Client: What chemical problem does this site pose?

Consultant: The target is a RES domain-containing protein from Burkholderiales. The site mixes greasy side chains, exposed loop backbone and a charged helix, so a binder has to cover nonpolar surface while satisfying the polar groups beside it. Every structure and binding effect here is computed rather than measured.

Client: The target sequence is: MKLAELEHAPDFILPAPSILYRVQRLQSRRSSVAVGPLRIPPRGLLVNRFDLANDEVAYFAESSEAAVYETLARREATSLSMSTVASRGLLTLQTTAPLRLLDLRFHAGAWPVLQSLRYRETQELAGEARDAGFGGIFYRSAQQYGSDCVVLFGTQAMRCVRLITRLPLVNASGALHRAAADAIRGARVPLTP

The starting design, a 63-residue minibinder, is: MTLREKAKELYEKVESGEVKFEDLTEDEQILYLAKKYDPKNPGEDYLSFDEFSEKFDVNDPNL

Co-folded model of the target and the binder:
């Protein structure tokens, strides 16, 4: 999908400070790229909605629950193992500089592709947004209706995010985090060990 | 019998191999997990056993 097809593609300045949430592995994979507190996939995998061929991207949600829906309690999941949940942590993050984002929050009505699994289309749009000088995209979650998500392009934008807290989704005592419990209940995803 | 006592019974049966997790009812599966993830001291951001059981709608030990 081309950026020009968004007849009035608005930009939005995400102010500092803004609070963002991310669920990520407690123990990163060997191929992970480290940017401050973030552990992200290497560039060029092209497996996620707004991935870039030639730069890293990082995904965030507006709430802790949305971050769990986006990563674990997904609409397409047939089950979720508690071992998988226990391998993840919740990052609460704060922006340290304003970020210029392509604002897609209100375009999914005319462009259902923006919330679809046709990732070649949304990845093309992400590449054009980056080339147009956007630092990322502001968009509606495809996993939790009405919640907002942010994707940031490249390590420069990612360095404008600092860690507030990092909490495991299952703590040392074995307790489940409330955000994970709320998302699992809302998704009705069957739990396994 | 209490919910905790039932959950302990289910946990021991599954861990011993007497019963398979997948052969439990949905409510029994939740009680097994509530016991497996039963914190001694959960803290403010985490669920207790009772909160876990209630969150997933298991309140009756006579399942």
């Amino acid at each position: 999908m081309k950026l020009a097809e968004l007849e009035h593609a608005p930009d939005f300045i995400l102010p500092a400070p803004s609070i963002l949430y991310r669920v990520q592995r407690l123990q990163s994979r060997r191929s992970s790229v480290a940017v401050g507190p973030l552990r992200i996939p290497p560039r060029g995998l092209l497996v996620n909605r707004f991935d870039l061929a030639n730069d890293e991207v990082a995904y965030f949600a507006e709430s802790s629950e949305a971050a769990v829906y986006e990563t674990l309690a997904r609409r397409e999941a047939t089950s979720l193992s508690m071992s998988t949940v226990a391998s993840r942590g919740l990052l609460t993050l704060q922006t340290t500089a304003p970020l210029r984002l392509l604002d897609l929050r209100f375009h999914a009505g005319a462009w259902p592709v923006l919330q679809s699994l046709r990732y070649r289309e949304t990845q093309e749009l992400a590449g054009e947004a980056r080339d147009a000088g956007f630092g990322g995209i502001f968009y509606r979650s495809a996993q939790q209706y009405g919640s907002d998500c942010v994707v940031l392009f490249g390590t420069q934008a990612m360095r404008c995010v600092r860690l507030i807290t990092r909490l495991p989704l299952v703590n040392a005592s074995g307790a489940l985090h409330r955000a994970a419990a709320d998302a699992i209940r809302g998704a009705r995803v069957p739990l396994t060990p | 019998m209490t919910l905790r006592e039932k959950a302990k019974e289910l946990y021991e049966k599954v861990e011993s191999g007497e019963v398979k997790f997948e052969d439990l009812t949905e409510d029994e599966q939740i009680l097994y997990l509530a016991k497996k993830y039963d914190p001694k001291n959960p803290g403010e951001d985490y669920l207790s056993f009772d909160e876990f059981s209630e969150k997933f709608d298991v309140n009756d030990p006579n399942l």

Is the Y37D mutant predicted to bind the target more weakly than this starting design, or more strongly?

Consultant: Much more weakly, the prediction says. The binder's loop residue Tyr37 rests against the target's Met82, Val170 and Gly174, whereas the mutant cannot be placed with confidence. A short, charged aspartate is probably a poor cover for that nonpolar patch.

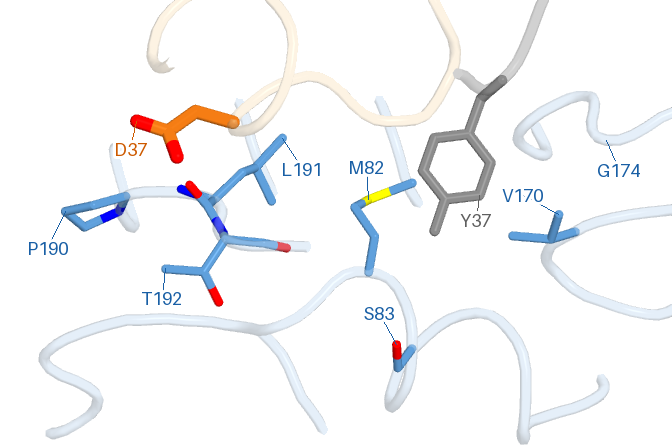
Y37D laid onto the earlier pose near target Met82, Val170 and Gly174, with the old side chain gray, the new one orange and target residues blue. Here and below, any dashes link polar atoms that lie close in one sampled model; only those that persist from model to model count as bonds in the text.

Client: I only have budget for mutants that improve predicted binding. Does F52Y with F56I qualify?

Consultant: It doesn't; predicted binding drops sharply, and no reliable pose emerges. In the binder's third helix, Phe52 touches target Leu176, while Phe56 covers Ala181, Ile184, Arg185 and Leu191. Adding a hydroxyl to one ring or losing the other could disturb this packing, and the pair doesn't tell us which matters.

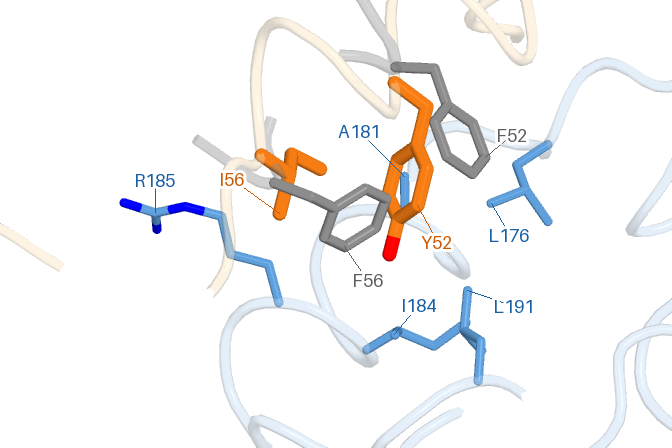
F52Y and F56I beside target Leu176, Ala181, Ile184, Arg185 and Leu191.

Client: Does Y37F with D38E strengthen the binder's modelled hold?

Consultant: No, predicted binding gets far weaker, with an uncertain pose. Phenylalanine keeps the ring that meets target Met82 and Val170, and the binder's Asp38 only grazes target Ser173. The old contacts don't explain why such mild substitutions cost so much.

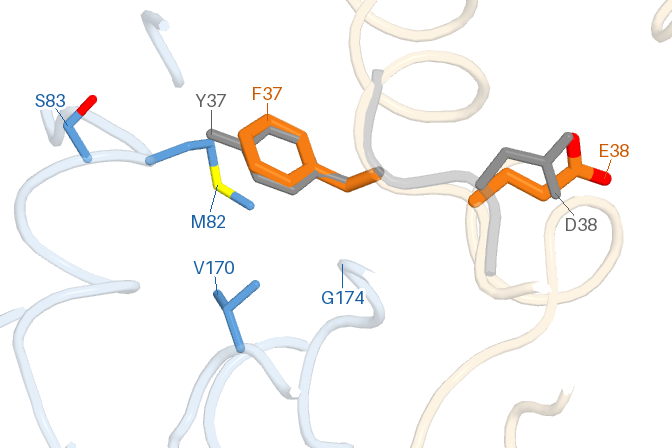
Y37F and D38E with target Met82, Val170 and Gly174.

Client: Compared with the current lead, still our starting design, has Y46Q with F56W improved computed binding?

Consultant: No, predicted binding has declined steeply, and the model cannot settle on a placement. The binder's loop residue Tyr46 hydrogen-bonds to the backbone of target Pro168 and lies against Asn171, Ala175, Leu176 and His177. Glutamine gives up that broad ring, while tryptophan may crowd the space Phe56 fills. Either could be responsible.

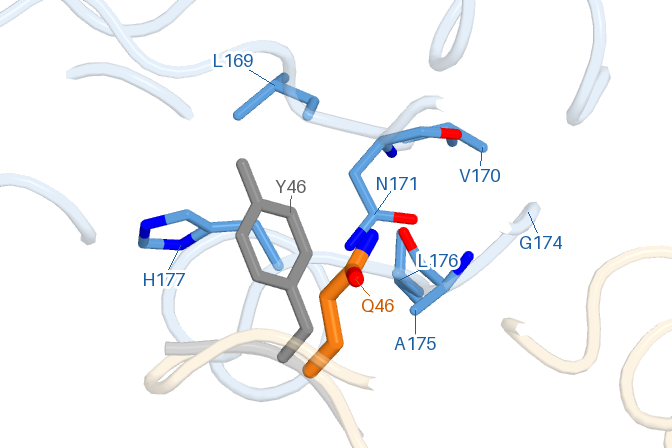
Y46Q laid onto the earlier pose near target Asn171, Ala175, Leu176 and His177.

Client: Relative to the current lead, is Y37H expected to be a tighter or a looser binder?

Consultant: Far looser in the prediction, with no dependable pose. Histidine is aromatic, but smaller and more polar than tyrosine, so a ring alone may not be enough against target Met82 and Val170.

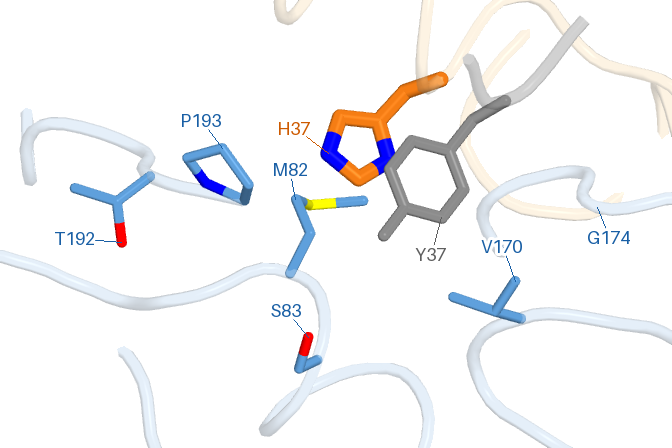
Y37H laid onto the earlier pose near target Met82, Val170 and Gly174.

Client: Is N62G predicted to bind more weakly or more strongly?

Consultant: Much more weakly, as modelled, and its position on the target is unresolved. Asn62, in the binder's tail, makes no lasting target contact, so the interface offers no explanation. The starting pose may simply be easy to upset, which calls for caution in reading chemistry into any lost pose.

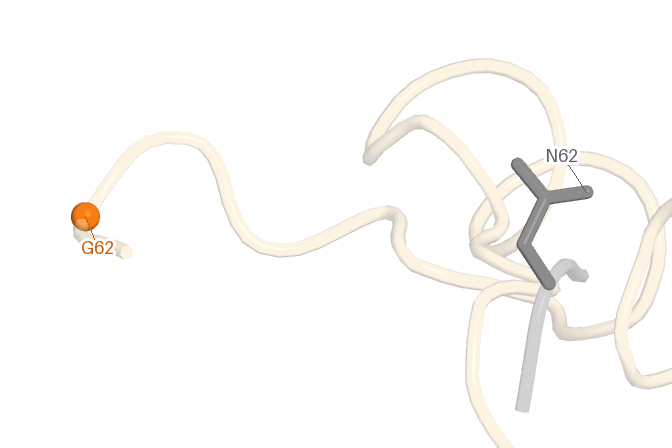
N62G laid onto the earlier pose, with no target residue close enough to draw.

Client: Does L47Y earn a place in my budget?

Consultant: It doesn't; computed binding falls a long way, leaving no trustworthy pose. The binder's loop residue Leu47 forms a backbone hydrogen bond with target Leu176, and nestles against Arg178 and Ala181. A larger, rigid ring might not fit there without displacing that backbone.

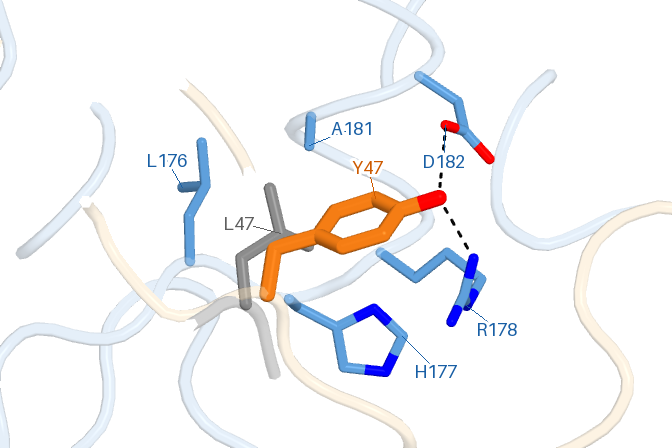
L47Y beside target Leu176, Arg178 and Ala181.

Client: Is Y46V expected to strengthen the hold?

Consultant: No, binding is predicted to be far weaker, and the placement is doubtful. Valine has neither the hydroxyl to bond with target Pro168 nor the reach to span Asn171 through His177. This substitution stands alone, suggesting that a small greasy group cannot replace the binder's Tyr46.

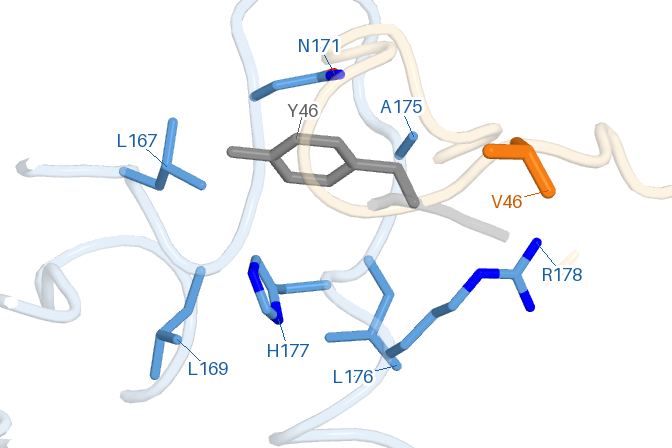
Y46V laid onto the earlier pose near target Asn171, Ala175, Leu176 and His177.

Client: Has L33I with S53L improved modelled binding over the current lead?

Consultant: Yes, predicted binding has improved greatly, and this becomes the current lead. In the binder's second helix, Leu33 touches target Met82 and Leu191; isoleucine keeps both and adds Thr192. The binder's Tyr32 also gains contact with target Pro193. Position 53, in the third helix, has no persistent target contact as serine or leucine. Isoleucine's branching may fit better, or leucine may steady its helix, but the credit belongs to the pair.

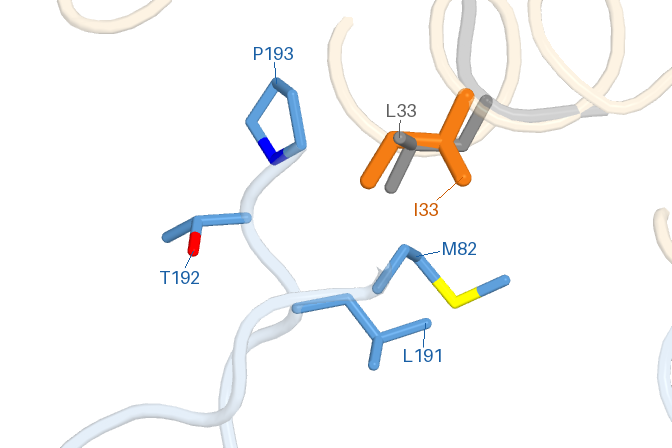
L33I with target Met82, Leu191, Thr192 and Pro193.

Client: Relative to that new lead, is I30V with P39Q predicted to be tighter or looser?

Consultant: Much looser, by prediction. Shortening the binder's Ile30 removes a glancing contact with target Leu191. In the loop, Gln39 keeps proline's contact with target Ala175, reaches Ser173 and hydrogen-bonds to Asn171, but the binder's Pro42 loses its backbone bond to that same asparagine. One bond is traded for another, and the loop may miss proline's stiffness, though I30V could contribute too.

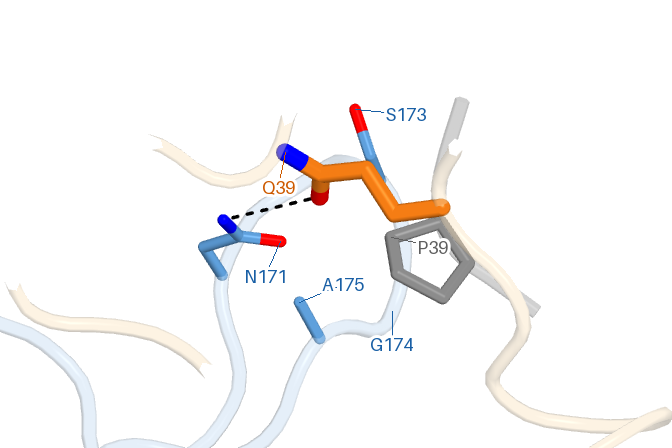
P39Q with target Asn171, Ser173 and Ala175.

Client: Is Y37E with K55F expected to bind more weakly or more strongly?

Consultant: Much more weakly, according to the prediction. Glutamate at binder position 37 keeps target Met82 but loses Val170 and Gly174. In the third helix, Phe55 still lies against target Ala181 and Arg185, but cannot reproduce lysine's salt bridge to Asp182. Putting charge on a nonpolar patch and removing it beside an acid are both plausible costs.

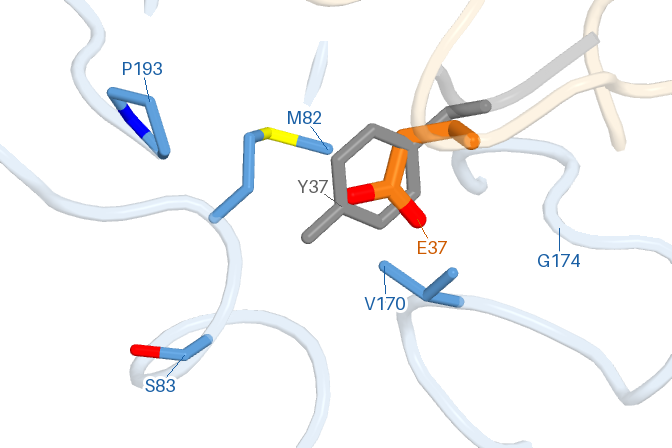
Y37E with target Met82, Val170 and Gly174.

Client: On my budget, does Y37F with D45G qualify?

Consultant: It qualifies; predicted binding goes up, making this the current lead. Phe37 keeps tyrosine's contacts with target Met82, Val170 and Gly174, and the binder's Lys36 now reaches target Pro193. In the binder's loop, Gly45 gives up aspartate's contact with target Leu167 but retains the backbone bond to Arg178, while Glu44 loses its own bond to that arginine. Glycine might let the loop sit more comfortably, though this mutant cannot separate the two substitutions.

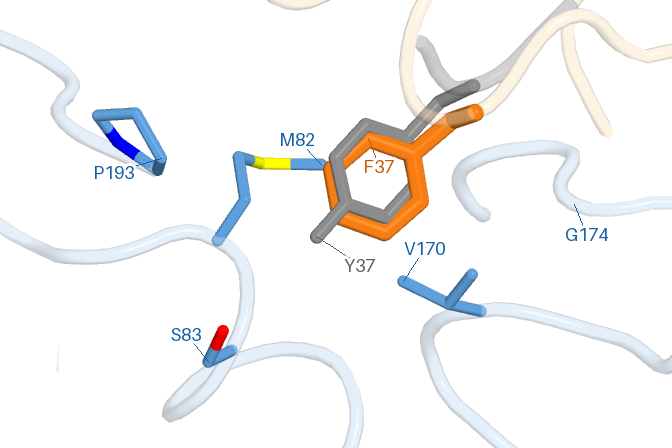
Y37F with target Met82, Val170, Gly174 and Pro193.

Client: Does D38S with P42T strengthen the predicted hold further?

Consultant: No, modelled binding gets far weaker. Binder position 38 only brushes target Ser173, before and after. Thr42 touches target Ala175, but the backbone bond that Pro42 makes to Asn171 is gone. Proline may hold the loop in shape for that bond, although losing Asp38 could also matter.

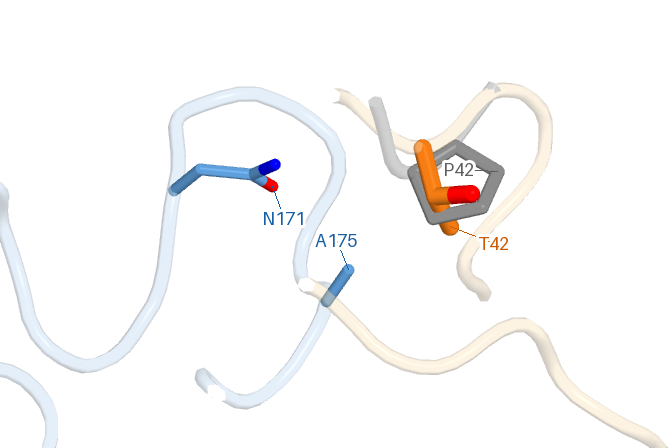
P42T beside target Asn171 and Ala175.

Client: Against the current lead, has L47A with F52Y improved computed binding?

Consultant: No, predicted binding has declined sharply, and no convincing pose remains. Alanine would leave much of the binder's Leu47 space against target Arg178 and Ala181 empty, while Tyr52 would bring a hydroxyl near greasy Leu176. Both mutants containing F52Y fare badly, but neither tests it alone.

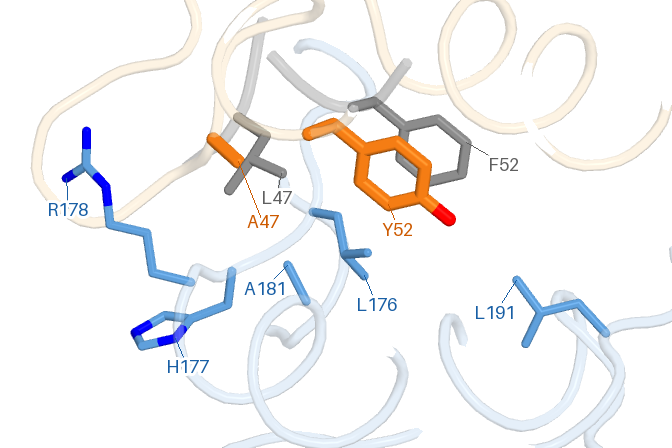
L47A and F52Y beside target Leu176, Arg178 and Ala181.

Client: Is Y46W with L47M expected to be tighter or looser?

Consultant: Far looser in the prediction, with its placement in doubt. Tryptophan lacks the hydroxyl the binder's Tyr46 offers target Pro168, and methionine replaces leucine's compact branch with a flexible chain beside target Ala181. Both stay largely nonpolar, so exact shape may matter at one or both positions.

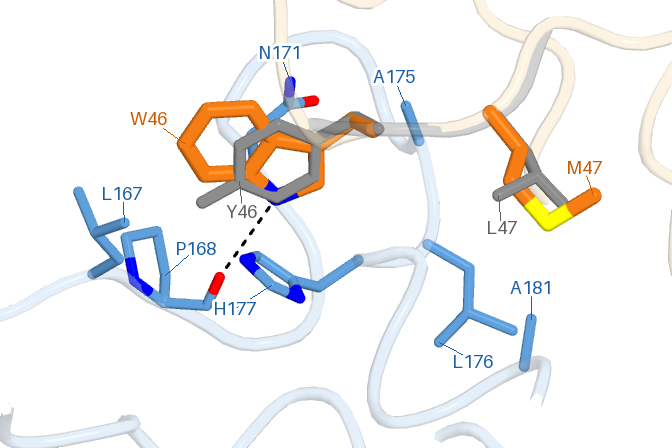
Y46W and L47M with target Pro168, Leu176, His177 and Ala181.

Client: Is F37Y predicted to bind more weakly than the current lead, or more strongly?

Consultant: More strongly, as modelled, and it is carried forward. Either ring meets target Met82, Val170 and Gly174. The binder's Pro39 gains contact with target Ser173, while Lys36 loses Pro193. No hydrogen bond from the restored hydroxyl appears, so the contacts don't clearly explain the gain. This mutant differs from the L33I and S53L lead only by D45G, which points to glycine as the source of the earlier improvement.

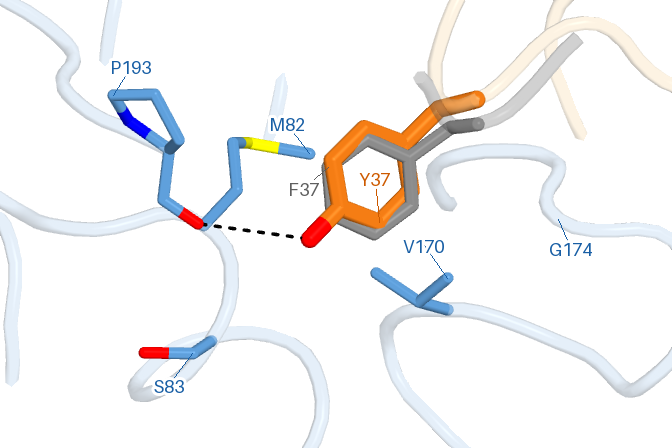
F37Y with target Met82, Val170, Gly174 and Pro193.

Client: Which design is best overall?

Consultant: That last mutant, carrying L33I, D45G and S53L, with Tyr37 restored. Its modelled interface is confident, and it is predicted to bind far better than the start.

Its sequence is: MTLREKAKELYEKVESGEVKFEDLTEDEQILYIAKKYDPKNPGEGYLSFDEFLEKFDVNDPNL

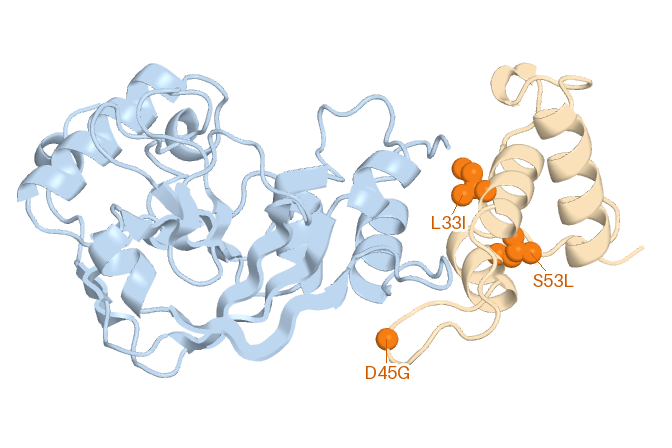
The final complex, with the target pale blue, the binder pale orange and side chains differing from the start as orange spheres.

Client: So what does this target want from a binder?

Consultant: The predictions favor nonpolar cover, pinned by backbone hydrogen bonds and edged with salt bridges. Binder position 37 wants a large ring over target Met82 and Val170, with tyrosine ahead of phenylalanine. Tyr46 supplies both a ring and a bond to target Pro168. Gly45 and Leu47 pair their backbones with target Arg178 and Leu176, the first needing no side chain and the second apparently suiting a branched, greasy one.

The favored design also keeps binder Phe52 and Phe56 against target Leu176 and Ile184, respectively, and Ile33, introduced together with Leu53, against target Met82 and Leu191. Binder Glu51 and Lys55 balance target Arg178 and Asp182.

The predictions argue against acids or histidine at binder position 37, valine at 46 and tyrosine at 47. On weaker evidence from paired substitutions, they also discourage replacing the binder's Pro39, Pro42, Phe52, Lys55 or Phe56.